The starting design was a nanobody of 126 residues directed against a QdtA-type sugar 3,4-ketoisomerase cupin domain protein from Actinomycetes. Every structure and outcome described here was computed, and none was measured in a laboratory.

Target sequence: MAERTFPVHRDDRGELLVVEGDELEFPIRRVFTVVGRAGGAPRGGHRATCTELIVLVCGSATVTLGRAGTPDAVRVLEKPGDSVTIASGDHVDYQLDGAHSVVAVLCDEPYRSPS

Starting nanobody: QVQLQESGGGLVQAGGSLRLSCAASGSSVSSYTIGWYRQAPGKEREFVAGIFVTGTTYYADSVKGRFTISRDNAKNTVYLQMNSLKPEDTAVYYCAVKDDSDEFSYIDDEDAYIYWGQGTQVTVSS

Modelled complex:
Amino acid sequence: MAERTFPVHRDDRGELLVVEGDELEFPIRRVFTVVGRAGGAPRGGHRATCTELIVLVCGSATVTLGRAGTPDAVRVLEKPGDSVTIASGDHVDYQLDGAHSVVAVLCDEPYRSPS
Amino acid sequence: QVQLQESGGGLVQAGGSLRLSCAASGSSVSSYTIGWYRQAPGKEREFVAGIFVTGTTYYADSVKGRFTISRDNAKNTVYLQMNSLKPEDTAVYYCAVKDDSDEFSYIDDEDAYIYWGQGTQVTVSS
Repeated sequence: MAERTFPVHRDDRGELLVVEGDELEFPIRRVFTVVGRAGGAPRGGHRATCTELIVLVCGSATVTLGRAGTPDAVRVLEKPGDSVTIASGDHVDYQLDGAHSVVAVLCDEPYRSPS
Repeated sequence: QVQLQESGGGLVQAGGSLRLSCAASGSSVSSYTIGWYRQAPGKEREFVAGIFVTGTTYYADSVKGRFTISRDNAKNTVYLQMNSLKPEDTAVYYCAVKDDSDEFSYIDDEDAYIYWGQGTQVTVSS
């Protein structure tokens, strides 16, 4: 179950998914997209070092969150605009359903190489 | 540093079961993504199963429904329960720790696995 669903505007020309930066509780400093693949293997497994807002663009995805001392939480993103926010320190992985599935990830810090 | 030691391999008849163990030392298995790989003679090493820190599991299609990965944090050990074994499952089985600092890697990306055990032989006779 998604935490928030961002607006999608549809007409005969297509769909427009909107995230307004002023409506977020953090500044957007980085955006990247993840396109799924056939087989649907999960990816990530990393510990977030900043805020990450994961927004479903198309298809579907499952996001699993883990924190020391708490049960895992599972968020299913089923329609465009469905989202989940990852806090710094959370372990996160996500599984996109096939190559048609896409998420956008909006972060409050720029990319830093692992050291 | 994590050191890994596999055990539980052996000879078993088709249809049988084995449980492999991957005992870790030097660090806790609860802190890492753990994967099982296998390599049959003359073949490339292939992903079998994996478990993320979150507990999310994933299986290769060839073993799905027959194999189960699990983690016992108290024993600092990851298990691979192998049921309904087939001759095609004959291989050396390795456990490995994934480098999760790369947020882009998939659980089955072999290049993301940085510490490997020595391997344990599983032989399934027909």

Residues are numbered sequentially along each chain, not by an antibody scheme. The nanobody met the target through CDR2 and CDR3, which converged on the target loop running from R37 to G44. CDR2 also rested against the target strands bearing T64, H91 and D93. CDR3 formed backbone hydrogen bonds with the loop and salt bridges with target R30 and R37.

## Trial 1: F52->L and D109->R

Binder F52, in CDR2, lay against target P42 to G45 and D93, while D109, in CDR3, paired with target R37. With F52->L and D109->R, the predicted effect was strongly negative. Leucine reached only target P42 and D93, arginine found no lasting partner, and binder K98 and S105 lost their hydrogen bonds to target G44. Reduced coverage of the loop or the charge reversal could each have been responsible. The starting sequence remained the working design.

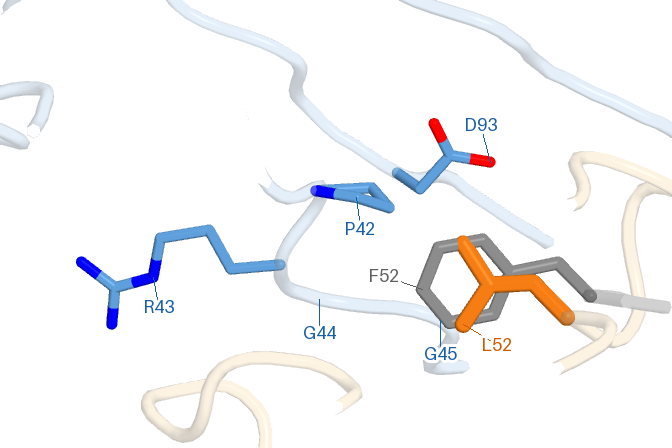
F52->L beside target P42 to G45 and D93, with the old side chain gray, the new one orange and target residues blue. Only one of the repeated predictions is pictured each time, with dashes for its possible hydrogen bonds; the text follows the consensus of the predictions, so the two can differ.

## Trial 2: T56->R and Y106->E

T56->R replaced a CDR2 threonine that touched target P42 and hydrogen-bonded to T64 and D93. Y106->E replaced a CDR3 tyrosine resting on target R37, A41 and R43. The variant was predicted to bind better and became the working design. R56 formed a salt bridge with target D93 and hydrogen bonds to Q95 and the T62 backbone, while E106 bridged target R37 and R43. Both changes set a charge against its opposite, which probably explained the gain, although their shares could not be separated.

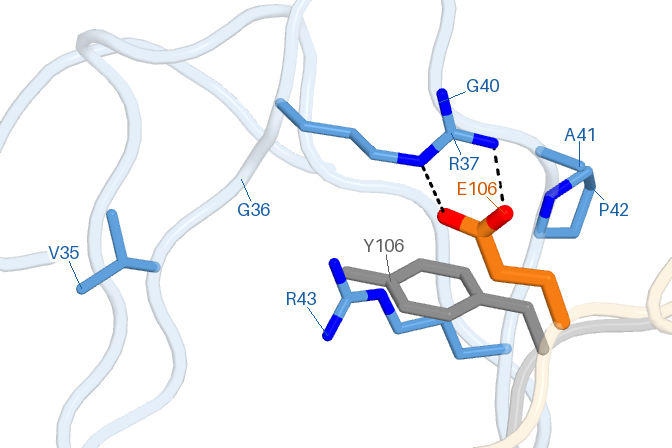
Y106->E with the target loop around R37, A41 and R43.

## Trial 3: D108->S

Binder D108 had begun in a salt bridge with target R37, but now only grazed R37 and A41. The predicted effect of D108->S was positive, and the serine was kept. It merely brushed target A41, but binder D100 gained a backbone hydrogen bond to target R47, and F104 regained one to target R43. With E106 already engaging R37, the aspartate may have been redundant, and its removal may have let CDR3 settle.

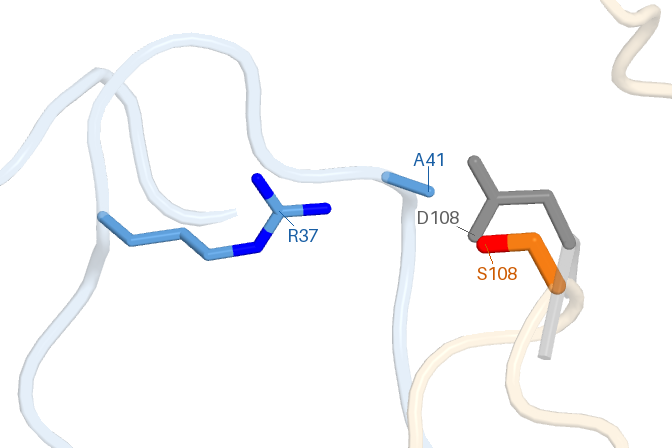
D108->S near target R37 and A41.

## Trial 4: T54->L and F104->Y

In CDR2, T54 touched target T64 and L65 and hydrogen-bonded to D93. In CDR3, F104 contacted target V34 and R43. Together, T54->L and F104->Y were predicted to improve binding, and both entered the working design. Leucine gave up the hydrogen bond but spread across target T64, L65, G66 and H91. Tyrosine kept the V34 contact and the backbone bond to R43. Broader nonpolar coverage by leucine was a plausible reason, though neither change was tested alone.

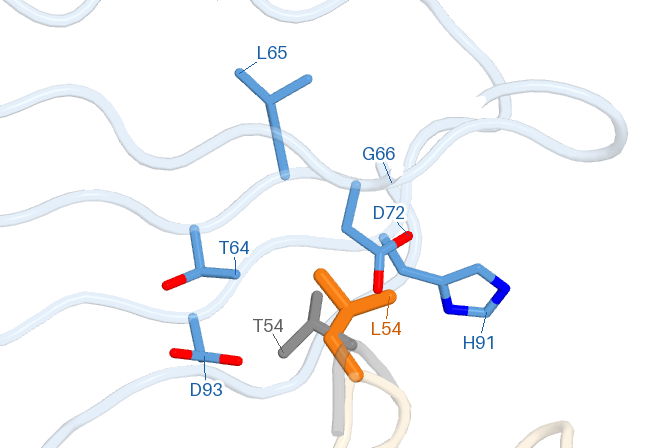
T54->L against target T64, L65, G66, H91 and D93.

## Trial 5: R56->H and D102->N

Binder R56 was now touching target P42, hydrogen-bonding to T64 and pairing with D93, whereas binder D102 only skirted target G44 and H46. The variant carrying R56->H and D102->N was predicted to bind worse and was set aside. Histidine, shorter and mostly uncharged, offered D93 a hydrogen bond in place of the salt bridge, while asparagine remained peripheral. The lost charge pair may have mattered, but the accompanying change left this uncertain.

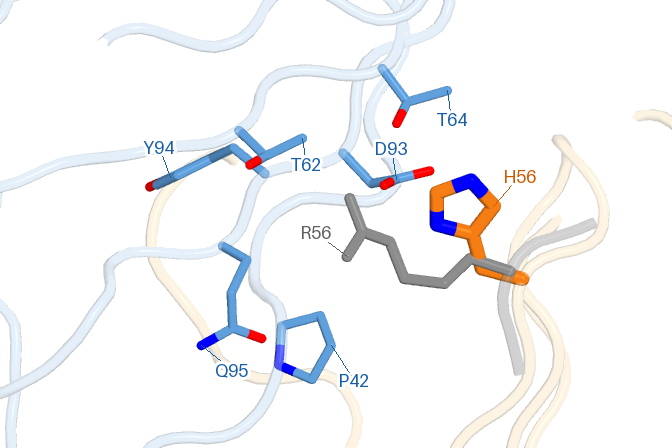
R56->H among target P42, T62, T64, D93 and Q95.

## Trial 6: D102->N

D102->N was then made alone, removing a CDR3 charge with only marginal contact to target G44 and H46. Its predicted effect was negative, so aspartate stayed. The contacts were unchanged and offered no explanation. The result did show that the preceding loss could not safely be assigned to histidine.

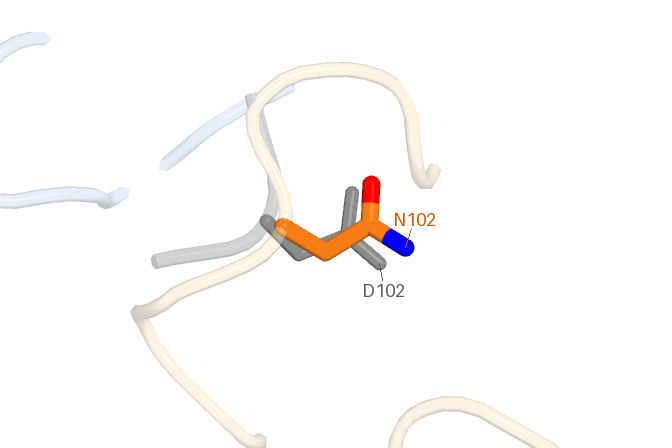
D102->N, with no target residue near enough to be drawn.

## Trial 7: E106->K

Binder E106 bridged target R37 and R43, lay against G40 and hydrogen-bonded to the A41 backbone. After E106->K, the nanobody was predicted to bind far worse, and glutamate was retained. Lysine still touched target A41 and R43 but lost the salt bridges and the hydrogen bond. A positive charge between arginines was probably repelled, and this isolated change gave the clearest evidence that the site favored an acid.

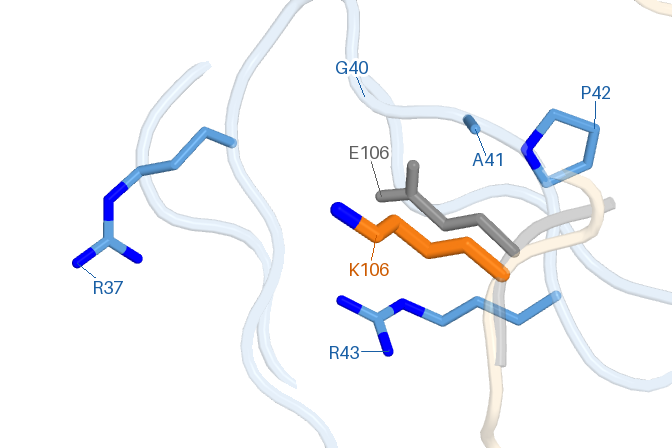
E106->K beside target R37, G40, A41 and R43.

## Trial 8: F52->N and K98->Q

F52->N removed the binder ring covering target P42 to G45 and D93, and K98->Q removed a CDR3 lysine that hydrogen-bonded to the target G44 backbone. The predicted effect was negative, and neither was adopted. Asparagine made only a hydrogen bond to target D93, and glutamine had no persistent contact. As with leucine at 52, a smaller side chain left the loop less covered, although a second change again shared the possible blame.

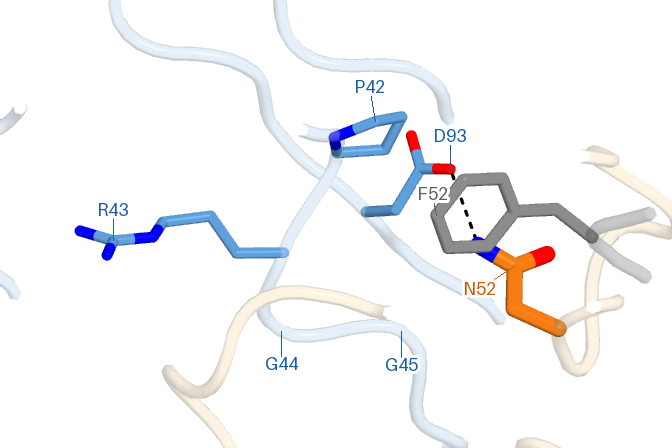
F52->N facing target P42 to G45 and D93.

## Trial 9: I107->Y

Binder I107, in CDR3, held target P42 through a hydrogen bond between their backbones. I107->Y had a large negative predicted effect and was discarded. Tyrosine preserved that bond, added side-chain contact with P42 and hydrogen-bonded to target D93. However, binder F52 left target P42, R43 and G44 for T64, H91 and V92. The new ring apparently competed for the space F52 had occupied, so its added contacts came at a neighbor's expense.

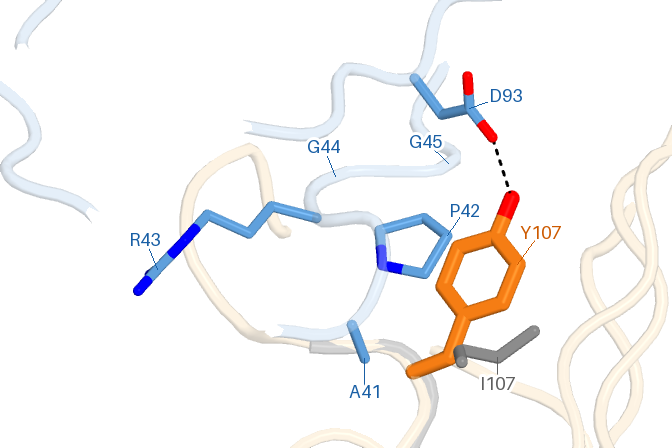
I107->Y near target A41 to G45 and D93.

## Trial 10: R56->D and S105->G

R56->D reversed the binder charge paired with target D93, and S105->G removed the side chain of a CDR3 residue whose backbone bonded to target G44. This combination was predicted to bind worse and was not kept. Aspartate hydrogen-bonded to target T64 but placed a like charge beside D93, while glycine preserved the backbone bond. Repulsion was a likely cause, though added loop flexibility could also have contributed.

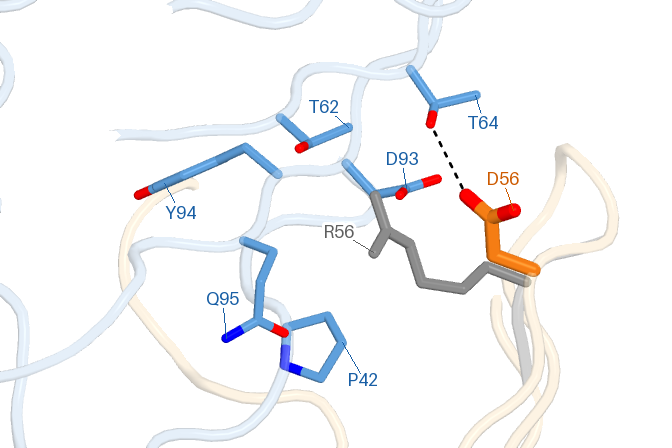
R56->D with target P42, T64 and D93.

## Trial 11: S101->I and Y104->L

Binder S101 lightly touched target H46 and P114, and binder Y104 rested on target V34. For S101->I with Y104->L, the predicted effect was negative, leaving the working design as it stood. Isoleucine gained contact with target T49 and P114. Leucine kept the backbone bond to target R43 but no longer reached V34, suggesting that an aromatic ring spanned this gap better. The two effects were not separated.

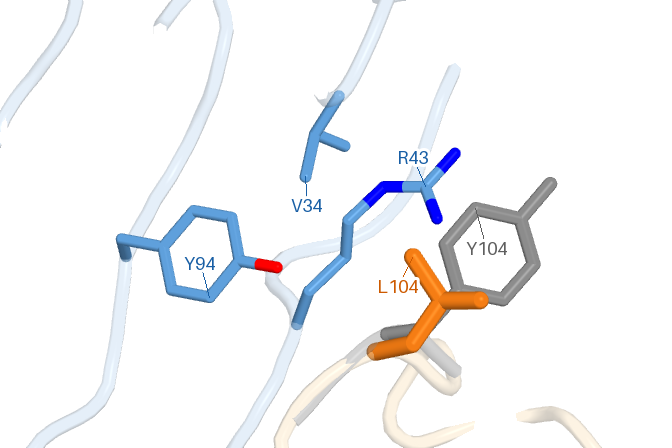
Y104->L near target V34, R43 and Y94.

## Trial 12: L54->T and E106->Y

L54->T and E106->Y restored two starting residues, replacing the leucine over target T64 to G66 and H91 and the glutamate between target R37 and R43. Binding was predicted to be much worse, and both reversions were rejected. Threonine recovered its hydrogen bond to target D93 but lost G66. Tyrosine hydrogen-bonded to target R43 but could form no salt bridge. These hydrogen bonds seemingly did not compensate for the lost coverage and charge pairing.

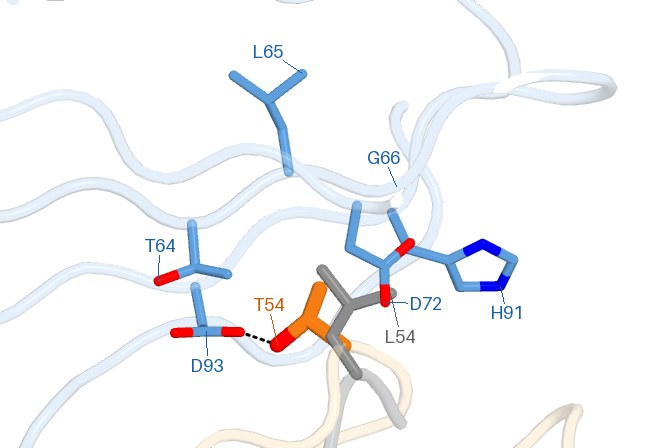
L54->T against target T64, L65, G66, H91 and D93.

## Trial 13: S105->E

Binder S105 engaged target G44 through its backbone alone. With S105->E, the design was predicted to bind worse, so serine remained. Glutamate kept that bond but found no partner for its charge, while binder D100 lost its bond to target R47 and E106 lost contact with target G40. The longer, charged side chain may have disturbed the seating of CDR3.

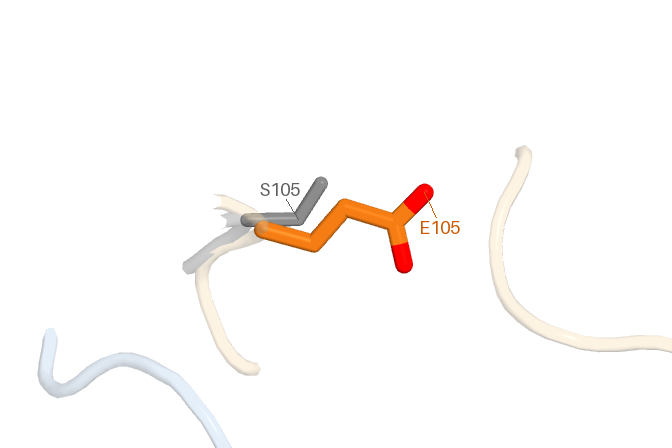
S105->E, with no target residue lying within drawing range.

## Trial 14: D100->E and E106->Y

D100->E lengthened a CDR3 residue whose backbone bonded to target R47, and E106->Y again replaced the partner of target R37 and R43. The predicted effect was negative, and the working design was unchanged. E100 kept the backbone bond, but the salt bridges at 106 disappeared and binder Y104 left target V34. The loss was smaller than when E106->Y accompanied L54->T, hinting that leucine at 54 had value of its own.

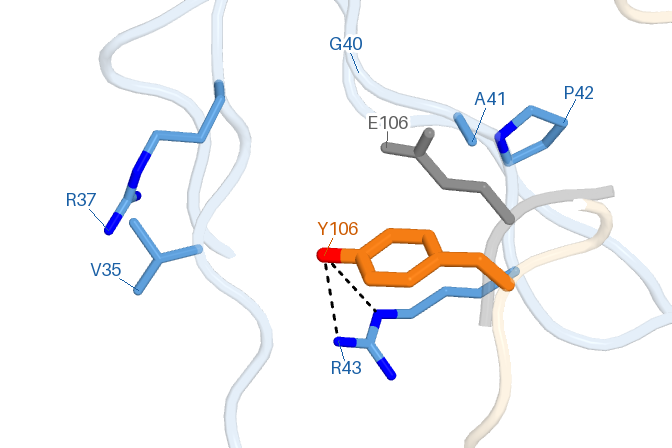
E106->Y with target R37, G40, A41 and R43.

## Trial 15: E103->Y and E106->N

Binder E103 touched target H46 and bonded through its backbone to Y94, but lay near the like charge of target E52. E103->Y was combined with E106->N, which neutralized the residue bridging target R37 and R43. The pair was predicted to bind far worse and was dropped. Y103 contacted target F32 and H46 but lost the Y94 bond, and N106 formed no salt bridges. Any relief of repulsion was probably outweighed by these losses.

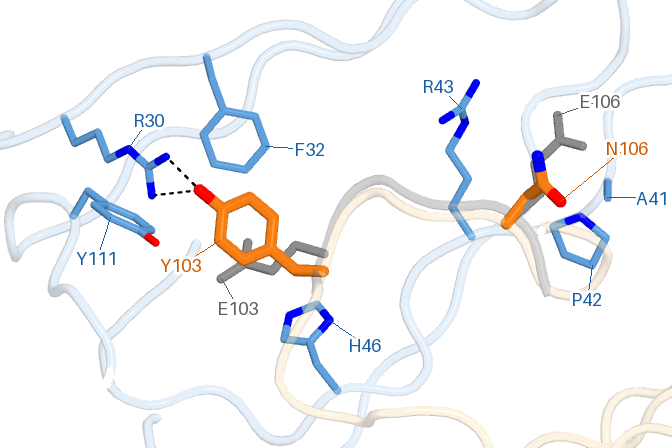
E103->Y and E106->N among target F32, A41, R43 and H46.

## Trial 16: E103->G and S105->F

E103->G removed the binder side chain lying between target H46 and E52, and S105->F put a ring on the residue bonded to target G44. Their predicted effect was negative, and neither was carried forward. Both positions kept their backbone bonds, but glycine lost target H46, phenylalanine added no contact, and binder D100 lost its bond to target R47. Altered loop geometry may have been responsible, through either change.

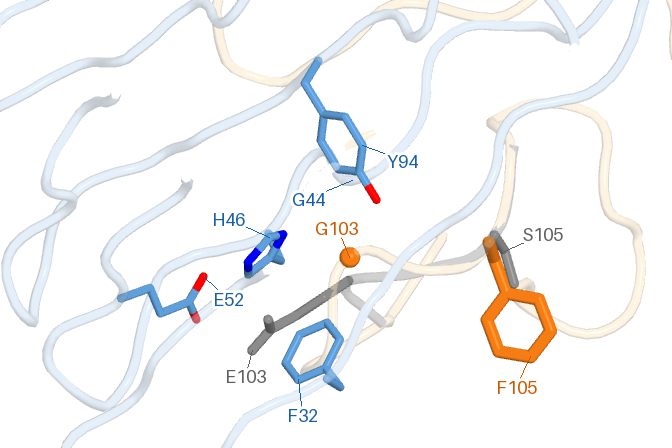
E103->G and S105->F near target F32, G44, H46, E52 and Y94.

## The resulting design

The best design was the one reached in trial 4, carrying T54->L, T56->R, F104->Y, Y106->E and D108->S. It was predicted to bind far better than the starting nanobody, and its interface was modelled with confidence.

Final sequence: QVQLQESGGGLVQAGGSLRLSCAASGSSVSSYTIGWYRQAPGKEREFVAGIFVLGRTYYADSVKGRFTISRDNAKNTVYLQMNSLKPEDTAVYYCAVKDDSDEYSEISDEDAYIYWGQGTQVTVSS

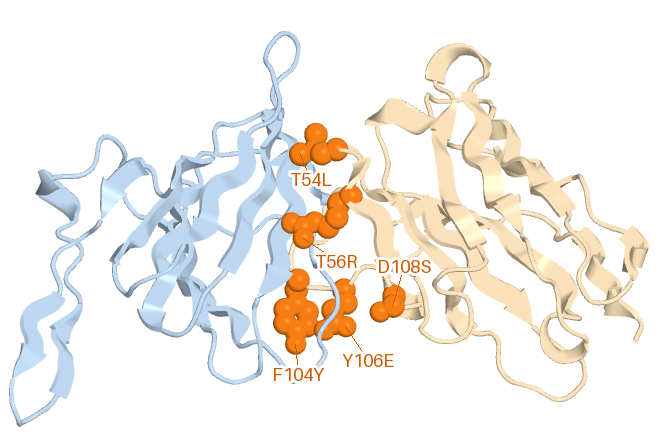
The whole final complex, with the target pale blue, the binder pale orange and side chains differing from the start as orange spheres.

## What the target favored

The predictions favored charges placed against specific partners: above all glutamate at binder position 106, between target R37 and R43, and, less certainly, arginine at 56 beside target D93. They also favored phenylalanine at 52 over target P42 to G45, leucine at 54 over target T64 to G66 and H91, and an aromatic ring at 104 reaching target V34, although these preferences rested on paired changes. Backbone hydrogen bonds from binder D100, E103, Y104, S105 and I107, with the bond from K98 to target G44, held CDR3 along the site.

The predictions disfavored a positive or neutral residue at 106, a bulky ring at 107 that displaced F52, and a glutamate without a partner at 105. Negative charge was therefore no general advantage: serine was preferred to aspartate at 108, whereas aspartate was preferred to asparagine at 102 for reasons the contacts did not reveal.